# Redesigning a Minibinder Against a Phage Minor Capsid Protein

The target is a minor capsid protein from an unclassified member of the Caudoviricetes, the tailed phages; the sequence shown may be one domain of it.

Target sequence: MARSEVNYIYDAAAAFRAPGLAALTADATLGTFALDKLVNVRPSSQRGKLASQEYDIVIVVESAVTPNADETYRVNAVVDGVTVGSLLLAGAGQYVLCLDAATIEKVAATHAEIALALDVSGTAPSIKLSAWIV

Starting binder, a 63-residue minibinder: PSPEEYYGLSPREMERRARELIRELGPEAAFFFFQNEVYNYYSRRQRRAYRRQVRRIFRRYLQ

Backbone model:
């Protein structure tokens, strides 16, 4: 179940996938985002460290169908081929995928790029979603 | 496992259930389950404290 009381505002500059795109019916790459684009003007005294302790990726599911009750939808966040976050999407709504910076730093010392990948299963999966980092 | 069953546990019970899931699923899958799936059941106000607790439980396993 998705639970959020805060209206997150879509940010195309931080998007993995824009809203309004066609439904996905198979495994797919949703998009990538380089974390160094989240500019931080703080002193850079800690090389190899990310600017924040965690990063939230907002995922908005416009629709997700389960016509045969066997359809599942999962989003994985991947850095350098290593899964650093994973979230099952149960239906339409807003979700937050929280990534731990220390986990990312163990995989990518600098210039981390996050890829979001959709993993679907079941007889007739179909999902419309968008995602961006905040 | 159903994330709804793990929402709202006391800190002690959460740690116990987490150790069970680590044995069943491995530490990485168990970590993602708490950090992301159960996480979505908490309000914005509760999430920071919840994340700290999850990190404390999983620190040894995810070094």
């Amino acid at each position: 179940m998705a639970r959020s009381e805060v209206n997150y505002i879509y940010d195309a500059a931080a998007a993995f996938r824009a809203p309004g795109l066609a439904a996905l019916t198979a495994d797919a790459t949703l998009g990538t985002f380089a974390l160094d684009k989240l500019v931080n003007v703080r002193p850079s005294s800690q090389r190899g460290k990310l600017a924040s302790q965690e990063y939230d990726i907002v995922i908005v599911v416009e629709s997700a169908v389960t016509p045969n009750a066997d359809e599942t939808y999962r989003v994985n966040a991947v850095v350098d081929g290593v899964t650093v976050g994973s979230l099952l999407l149960a239906g339409a709504g807003q979700y937050v995928l929280c990534l731990d910076a220390a986990t990312i730093e163990k995989v990518a010392a600098t210039h981390a790029e996050i890829a979001l990948a959709l993993d679907v299963s079941g007889t007739a999966p179909s999902i419309k979603l968008s995602a961006w980092i905040v | 496992p159903s994330p709804e069953e793990y929402y709202g546990l006391s800190p002690r019970e959460m740690e116990r259930r987490a150790r069970e899931l680590i044995r069943e699923l491995g530490p990485e899958a168990a970590f993602f389950f708490f950090q992301n799936e159960v996480y979505n059941y908490y309000s914005r106000r509760q999430r920071r404290a919840y994340r700290r607790q999850v990190r404390r439980i999983f620190r040894r396993y995810l070094q």

Every structure and every binding outcome described here comes from computation; none has been tested at the bench.

## Helix 2 against the target's strands and N-terminus

Trial 1 applies the mutation p.Glu37Lys to the parent, which is for now the starting design. The predicted effect is strongly negative, and the parent stands. In the parent, the binder's Glu37, in helix 2, forms a salt bridge with the target's Arg74 and rests against Leu87 and Leu88, all on strands. With Lys37 the model finds no reliable placement, so no new contacts can be read. The likely reason is charge: lysine would set a positive group beside the positive Arg74.

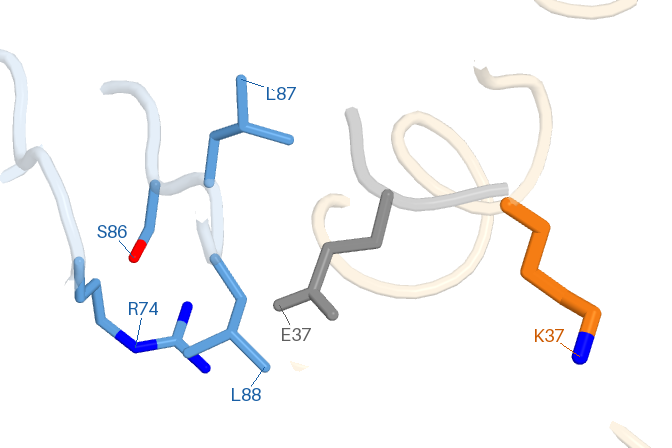
Binder p.Glu37Lys laid onto the parent's pose, old side chain gray and new one orange, with target residues Arg74, Ser86, Leu87 and Leu88 in blue. Dashes in these pictures mark polar contacts in a single prediction; some don't hold up in repeat predictions, and the text doesn't count them.

Trial 2 tests p.Tyr41Gln, also in helix 2. By the score it is level with the parent, which is kept. The binder's Tyr41 lies against Met1 at the target's flexible N-terminus, and Gln41 holds no lasting contact there. Losing the aromatic ring seems to cost little in this case, perhaps because glutamine is still polar and uncharged.

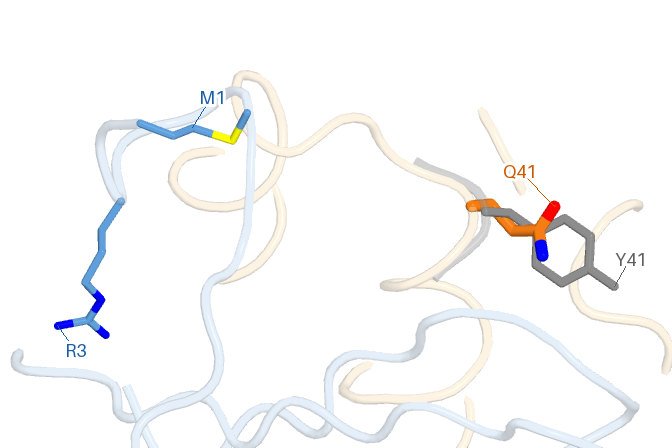
Binder p.Tyr41Gln, with target residues Met1 and Arg3.

Trial 3 returns to position 37 with p.Glu37Asp. The mutant is far superior by the score and becomes the new parent. Asp37 keeps the salt bridge with the target's Arg74 and its contact with Leu88, gives up Leu87, and adds a side-chain hydrogen bond to the backbone of Leu88. Elsewhere, the binder's Gln35 now touches Cys98, and Arg51 gains a salt bridge with Asp56. The shorter acid plausibly suits this spot because it keeps the negative charge while also reaching the strand's backbone.

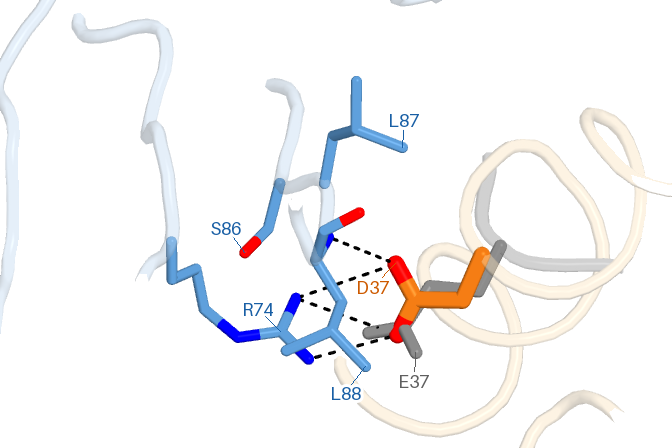
Binder p.Glu37Asp, with target residues Arg74, Ser86, Leu87 and Leu88.

## Helix 3 and the target's acidic loops

Trial 4 makes p.Gln46Asp in helix 3. This mutant is more likely to bind, by the model, and it replaces the parent. Neither Gln46 nor Asp46 keeps a lasting contact with the target, so the contacts do not explain the gain.

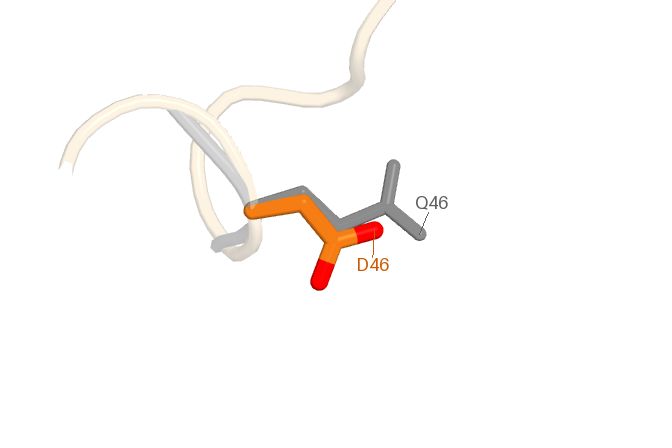
Binder p.Gln46Asp, with no target residue close enough to be drawn.

Trial 5 puts p.Arg51Tyr into the same helix. The predicted effect is negative, and the parent stays. The binder's Arg51 makes salt bridges with the target's loop residues Glu54 and Asp56 and lies against Glu54 and Cys98. Tyr51 still touches Glu54 and Cys98 and gains a hydrogen bond to Asp100, while the binder's Phe31 also reaches Asp100. Contacts from Pro3 and Asp37 to Leu88, and from Asn36 to Cys98, are lost. A neutral tyrosine cannot replace arginine's positive charge among these acids, which probably accounts for much of the loss.

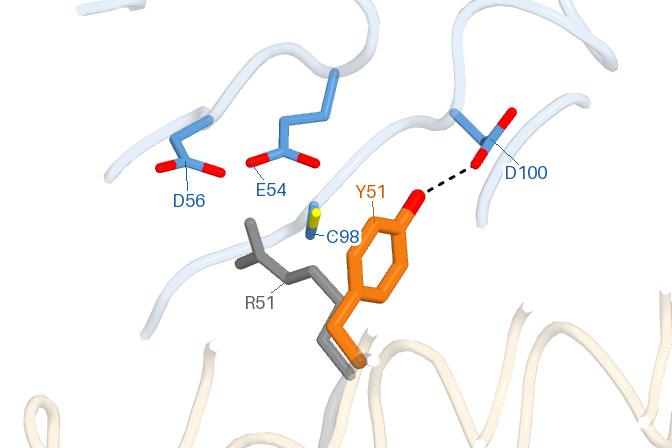
Binder p.Arg51Tyr, with target residues Glu54, Asp56, Cys98 and Asp100.

## The asparagine at the center of helix 2

Trial 6 is p.Asn36Ile. The mutant is far less likely to bind, by the model, and is dropped. In the parent, the side chain of Asn36 hydrogen-bonds to the backbone of the target's Ser86 and Cys98, and it sits against Leu87, Leu97 and Cys98. The model cannot place the isoleucine variant with confidence. Isoleucine's side chain forms no hydrogen bonds, a probable cause of the drop.

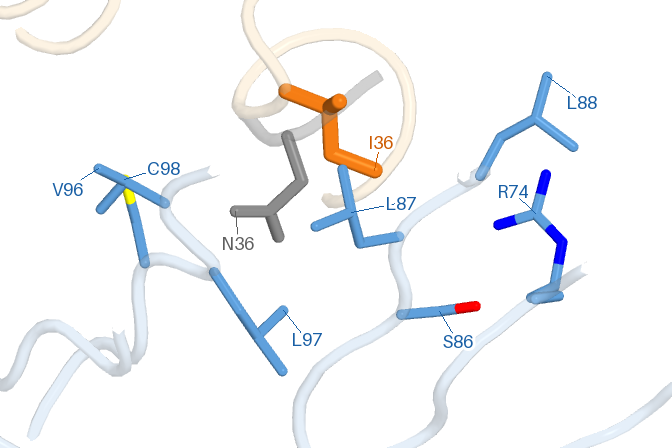
Binder p.Asn36Ile laid onto the parent's pose, with target residues Arg74, Ser86, Leu87, Leu88, Val96, Leu97 and Cys98.

Trial 7 tries p.Asn36Phe at the same position. It too is far inferior by the score, and the parent remains. Again no trustworthy pose emerges. Phenylalanine is larger and aromatic but, like isoleucine, offers no side-chain hydrogen bond, so the same inference covers both mutants.

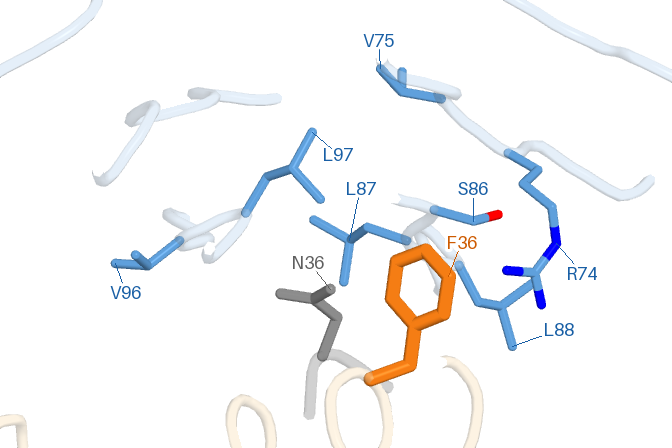
Binder p.Asn36Phe laid onto the parent's pose, with target residues Arg74, Val75, Ser86, Leu87, Leu88, Val96 and Leu97.

## Around the target's N-terminal segment

Trial 8 makes p.Arg44Asp in helix 3. The predicted effect is positive, and the mutant becomes the parent. The binder's Arg44 only lies against the target's Glu5. Asp44 hydrogen-bonds to Ser4 and to the backbone of Glu5 and Val6, and touches all three residues. Arg51 also gains a salt bridge with Asp100 and a hydrogen bond to the backbone of Leu99. Asp44 does sit near the like-charged Glu5, a probable cost that the new hydrogen bonds seem to outweigh.

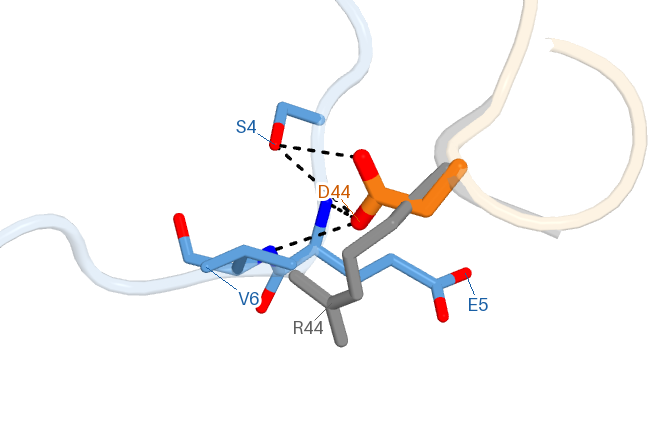
Binder p.Arg44Asp, with target residues Ser4, Glu5 and Val6.

Trial 9 brings p.Tyr41Phe. The mutant is far inferior by the score, and the parent is retained. The pose shifts: Tyr41's contact with the target's Met1 gives way to a faint touch on Arg3, and Pro3, Asn36 and Asp37 lose contacts with Leu88 or Cys98. The only chemical change is the loss of tyrosine's hydroxyl, so polarity may matter here, though the listed contacts show no hydrogen bond from it.

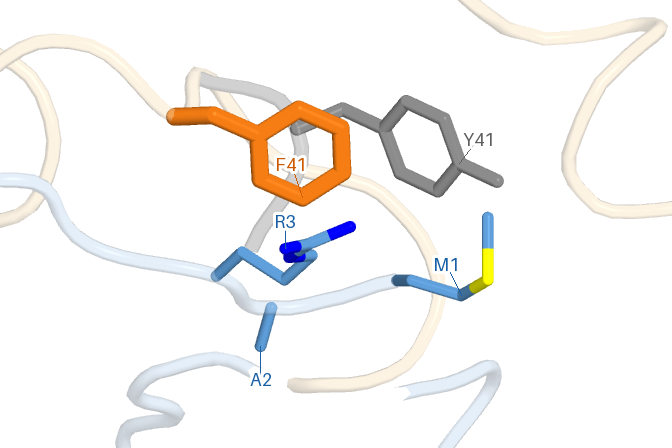
Binder p.Tyr41Phe, with target residues Met1, Ala2 and Arg3.

## Further along helix 2, and the binder's N-terminal loop

Trial 10 carries p.Phe31Ile. By the model it is far less likely to bind, so the parent holds. Phe31 has only a slight contact with the target's helix residue Thr103, and the isoleucine variant has no dependable pose. Loss of the aromatic ring may contribute, but so small a contact does not explain so large a drop.

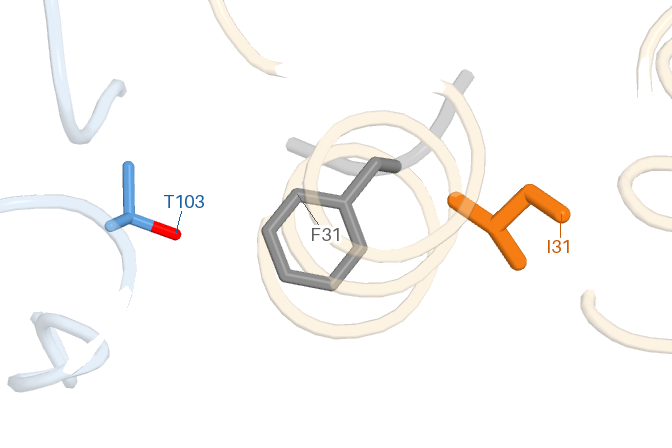
Binder p.Phe31Ile, with target residue Thr103.

Trial 11 changes the N-terminal loop with p.Pro3Val. The predicted effect is strongly negative, and the parent is unchanged. The binder's Pro3 rests against the target's Leu88, while Val3 keeps no lasting contact. Arg51, far away in sequence, loses its bonds to Leu99 and Asp100. Both residues are nonpolar, so polarity is not the cause; proline's rigidity may help hold the loop in place.

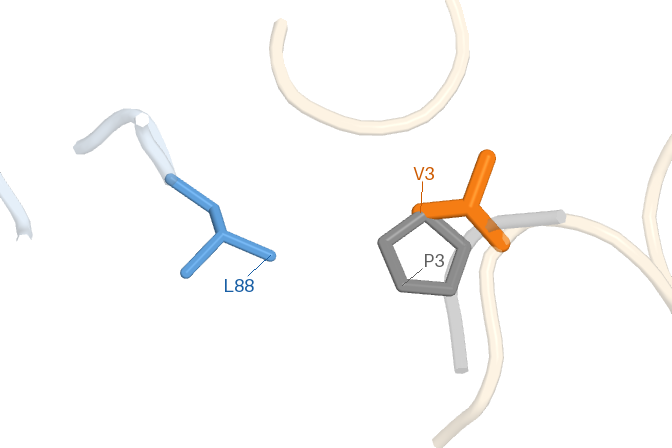
Binder p.Pro3Val, with target residue Leu88.

## Positions 44, 41 and 32

Trial 12 replaces the new aspartate through p.Asp44Pro. The result is inferior by the score, and the parent stays in place. Pro44 still touches the target's Val6 but loses the hydrogen bonds to Ser4 and to the backbone of Glu5 and Val6. Tyr41 also lets go of Met1. Proline's side chain cannot hydrogen-bond, which probably explains the decline.

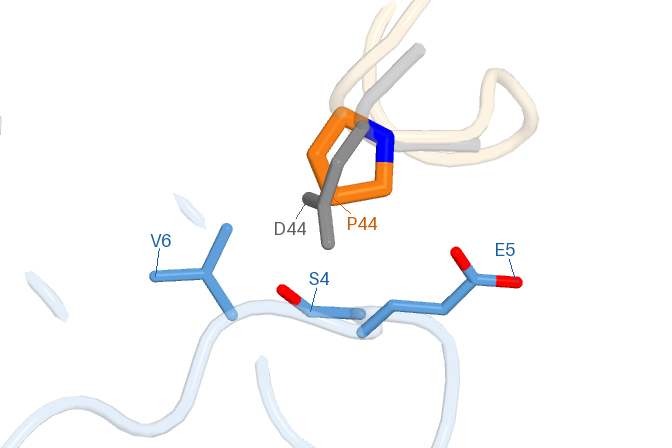
Binder p.Asp44Pro, with target residues Ser4, Glu5 and Val6.

Trial 13 is p.Tyr41Arg. This mutant is far less likely to bind, by the model, and is not carried forward. Tyr41's contact with the target's Met1 has no readable replacement, since the pose is unreliable. Arginine is polar, as glutamine is, but it also brings a positive charge close to the target's Arg3, a plausible source of repulsion.

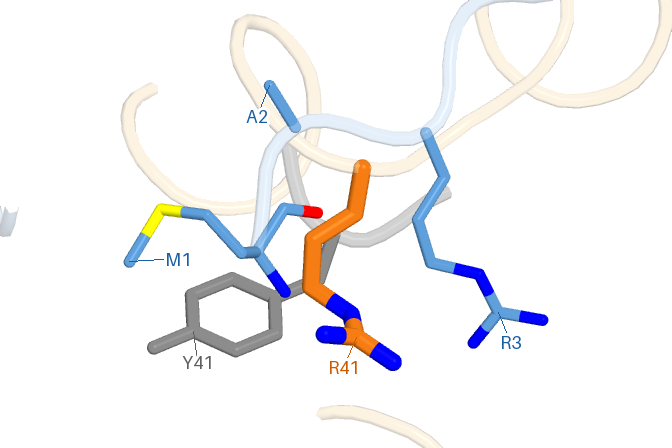
Binder p.Tyr41Arg laid onto the parent's pose, with target residues Met1, Ala2 and Arg3.

Trial 14 introduces p.Phe32Leu in helix 2. Its predicted effect is negative, and the parent persists. Phe32 lies across the target's Thr83, Val84, Gly85 and Ser86 on one strand; Leu32 covers the first three but not Ser86. Phe31 gains Asp100, while Asn36 loses its hydrogen bond to Ser86, and Pro3 and Asp37 lose Leu88. Leucine is smaller and lacks the flat ring, so it likely covers the strand less well.

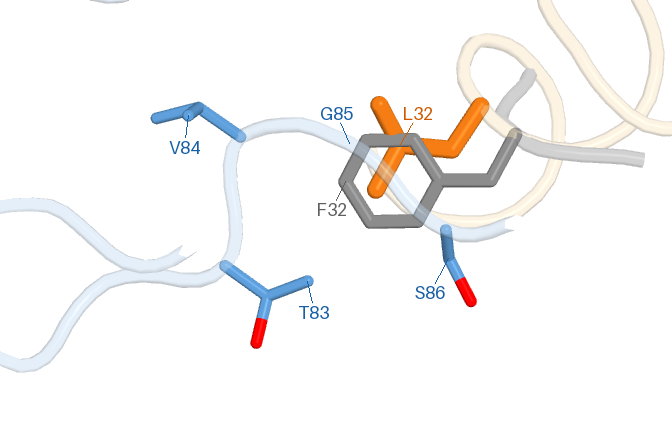
Binder p.Phe32Leu, with target residues Thr83, Val84, Gly85 and Ser86.

## The rest of helix 3 and the turn before it

Trial 15 tests p.Leu62Gln near the binder's C-terminus. The mutant is inferior by the score, leaving the parent as it was. Leu62 uses its backbone, not its side chain, to hydrogen-bond to the target's Lys106; Gln62 makes only a glancing contact there. Swapping a greasy side chain for a polar one may disturb the helix end, but the contacts do not show how.

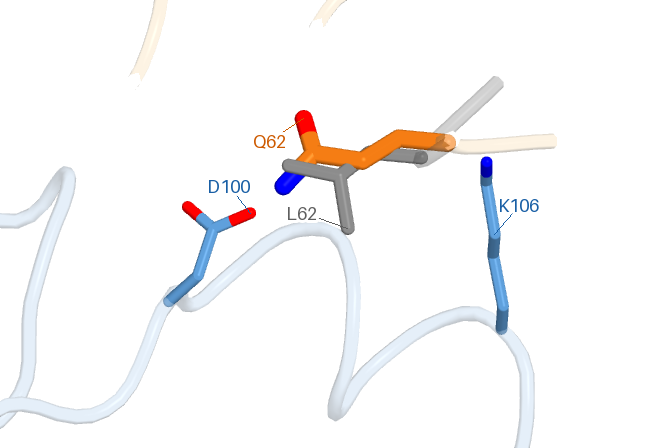
Binder p.Leu62Gln, with target residues Asp100 and Lys106.

Trial 16 makes p.Arg47Leu. By the model this binder is less likely to bind, and the parent is kept. Arg47 lightly meets the target's Ser4 and Val96, whereas Leu47 lightly meets Arg3. The backbone of Tyr61 gains a hydrogen bond to Lys106, but Pro3 loses Leu88, and Asn36 loses Ser86 and its packing against Cys98. Removing a positive charge may matter, though the direct contacts are too slight to settle it.

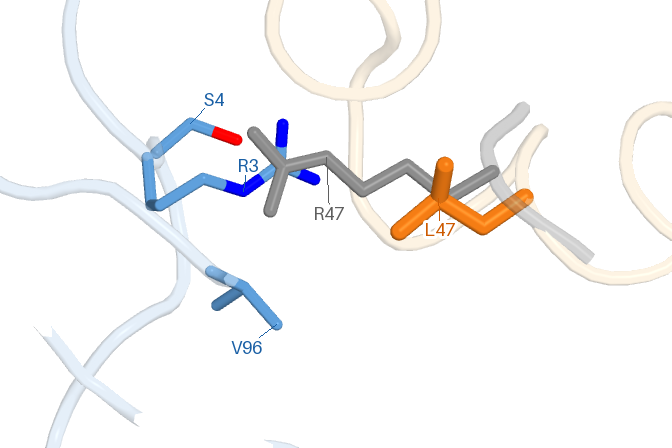
Binder p.Arg47Leu, with target residues Arg3, Ser4 and Val96.

Trial 17 revisits position 37 with p.Asp37Leu. The predicted effect is strongly negative, and the parent stands. Asp37 supplies the salt bridge with the target's Arg74 and the hydrogen bond to the backbone of Leu88, and the leucine variant has no credible pose. An uncharged, nonpolar side chain can make neither bond, which fits the fall.

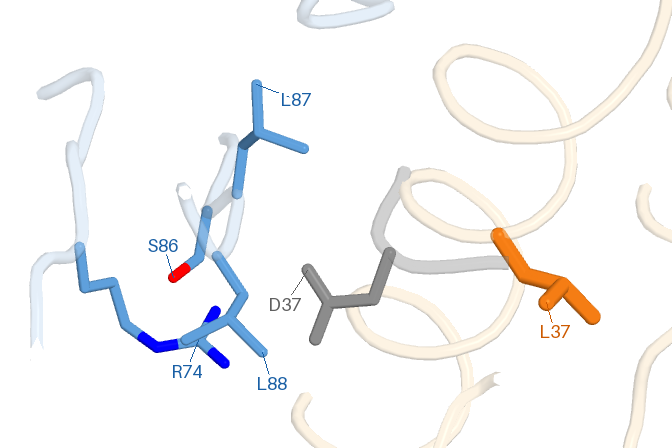
Binder p.Asp37Leu laid onto the parent's pose, with target residues Arg74, Ser86, Leu87 and Leu88.

Trial 18 sets p.Tyr42Phe in the turn between helices 2 and 3. It is far inferior by the score, and the parent is retained. Tyr42 has no lasting contact with the target, and Phe42 only grazes Arg3. Arg51, however, loses its bonds to Leu99 and Asp100. The missing hydroxyl may matter within the binder itself, but the contacts do not show it.

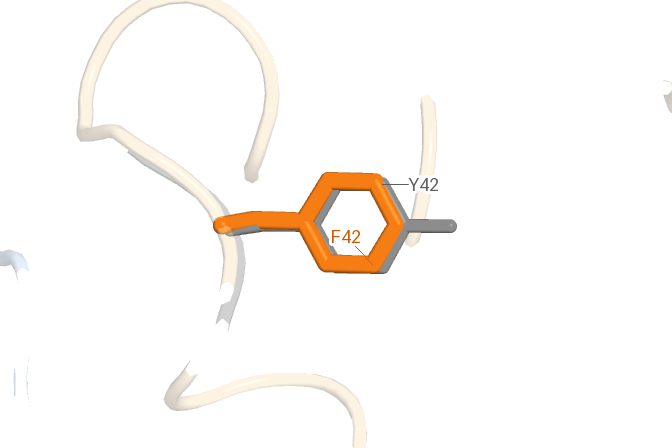
Binder p.Tyr42Phe, with no target residue close enough to be drawn.

## The final design

The last parent is the best design overall. It carries p.Glu37Asp, p.Gln46Asp and p.Arg44Asp and, by the model, is far more likely to bind than the starting design.

Final binder: PSPEEYYGLSPREMERRARELIRELGPEAAFFFFQNDVYNYYSDRDRRAYRRQVRRIFRRYLQ

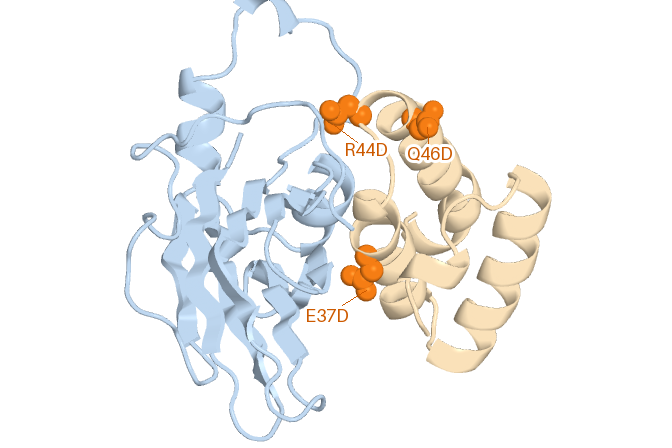
The whole final complex, target pale blue and binder pale orange, with the side chains that differ from the start as orange spheres.

## What this target wants from a binder

The predictions favor a helix 2 that combines polar and aromatic side chains against the target's strands. Position 37 wants an acid facing Arg74, with aspartate preferred to glutamate; lysine and leucine both fare badly. Position 36 wants asparagine, which bonds to the strand backbone, and not a purely greasy residue. Position 32 favors phenylalanine over leucine.

On helix 3, position 51 favors arginine, which answers the acidic Glu54, Asp56 and Asp100. Position 44 favors aspartate, which bonds to the N-terminal segment, over arginine or proline.

Other preferences are less well explained. Position 41 accepts tyrosine or, in the starting design, glutamine, but not phenylalanine or arginine. Proline at 3, phenylalanine at 31, tyrosine at 42, arginine at 47 and leucine at 62 are each favored over the single alternative tried, and aspartate at 46 helps for no visible reason. The predictions therefore advise against positive charge near Arg74, loss of positive charge near the acidic loops, and greasy replacements where a side chain bonds to the target's backbone.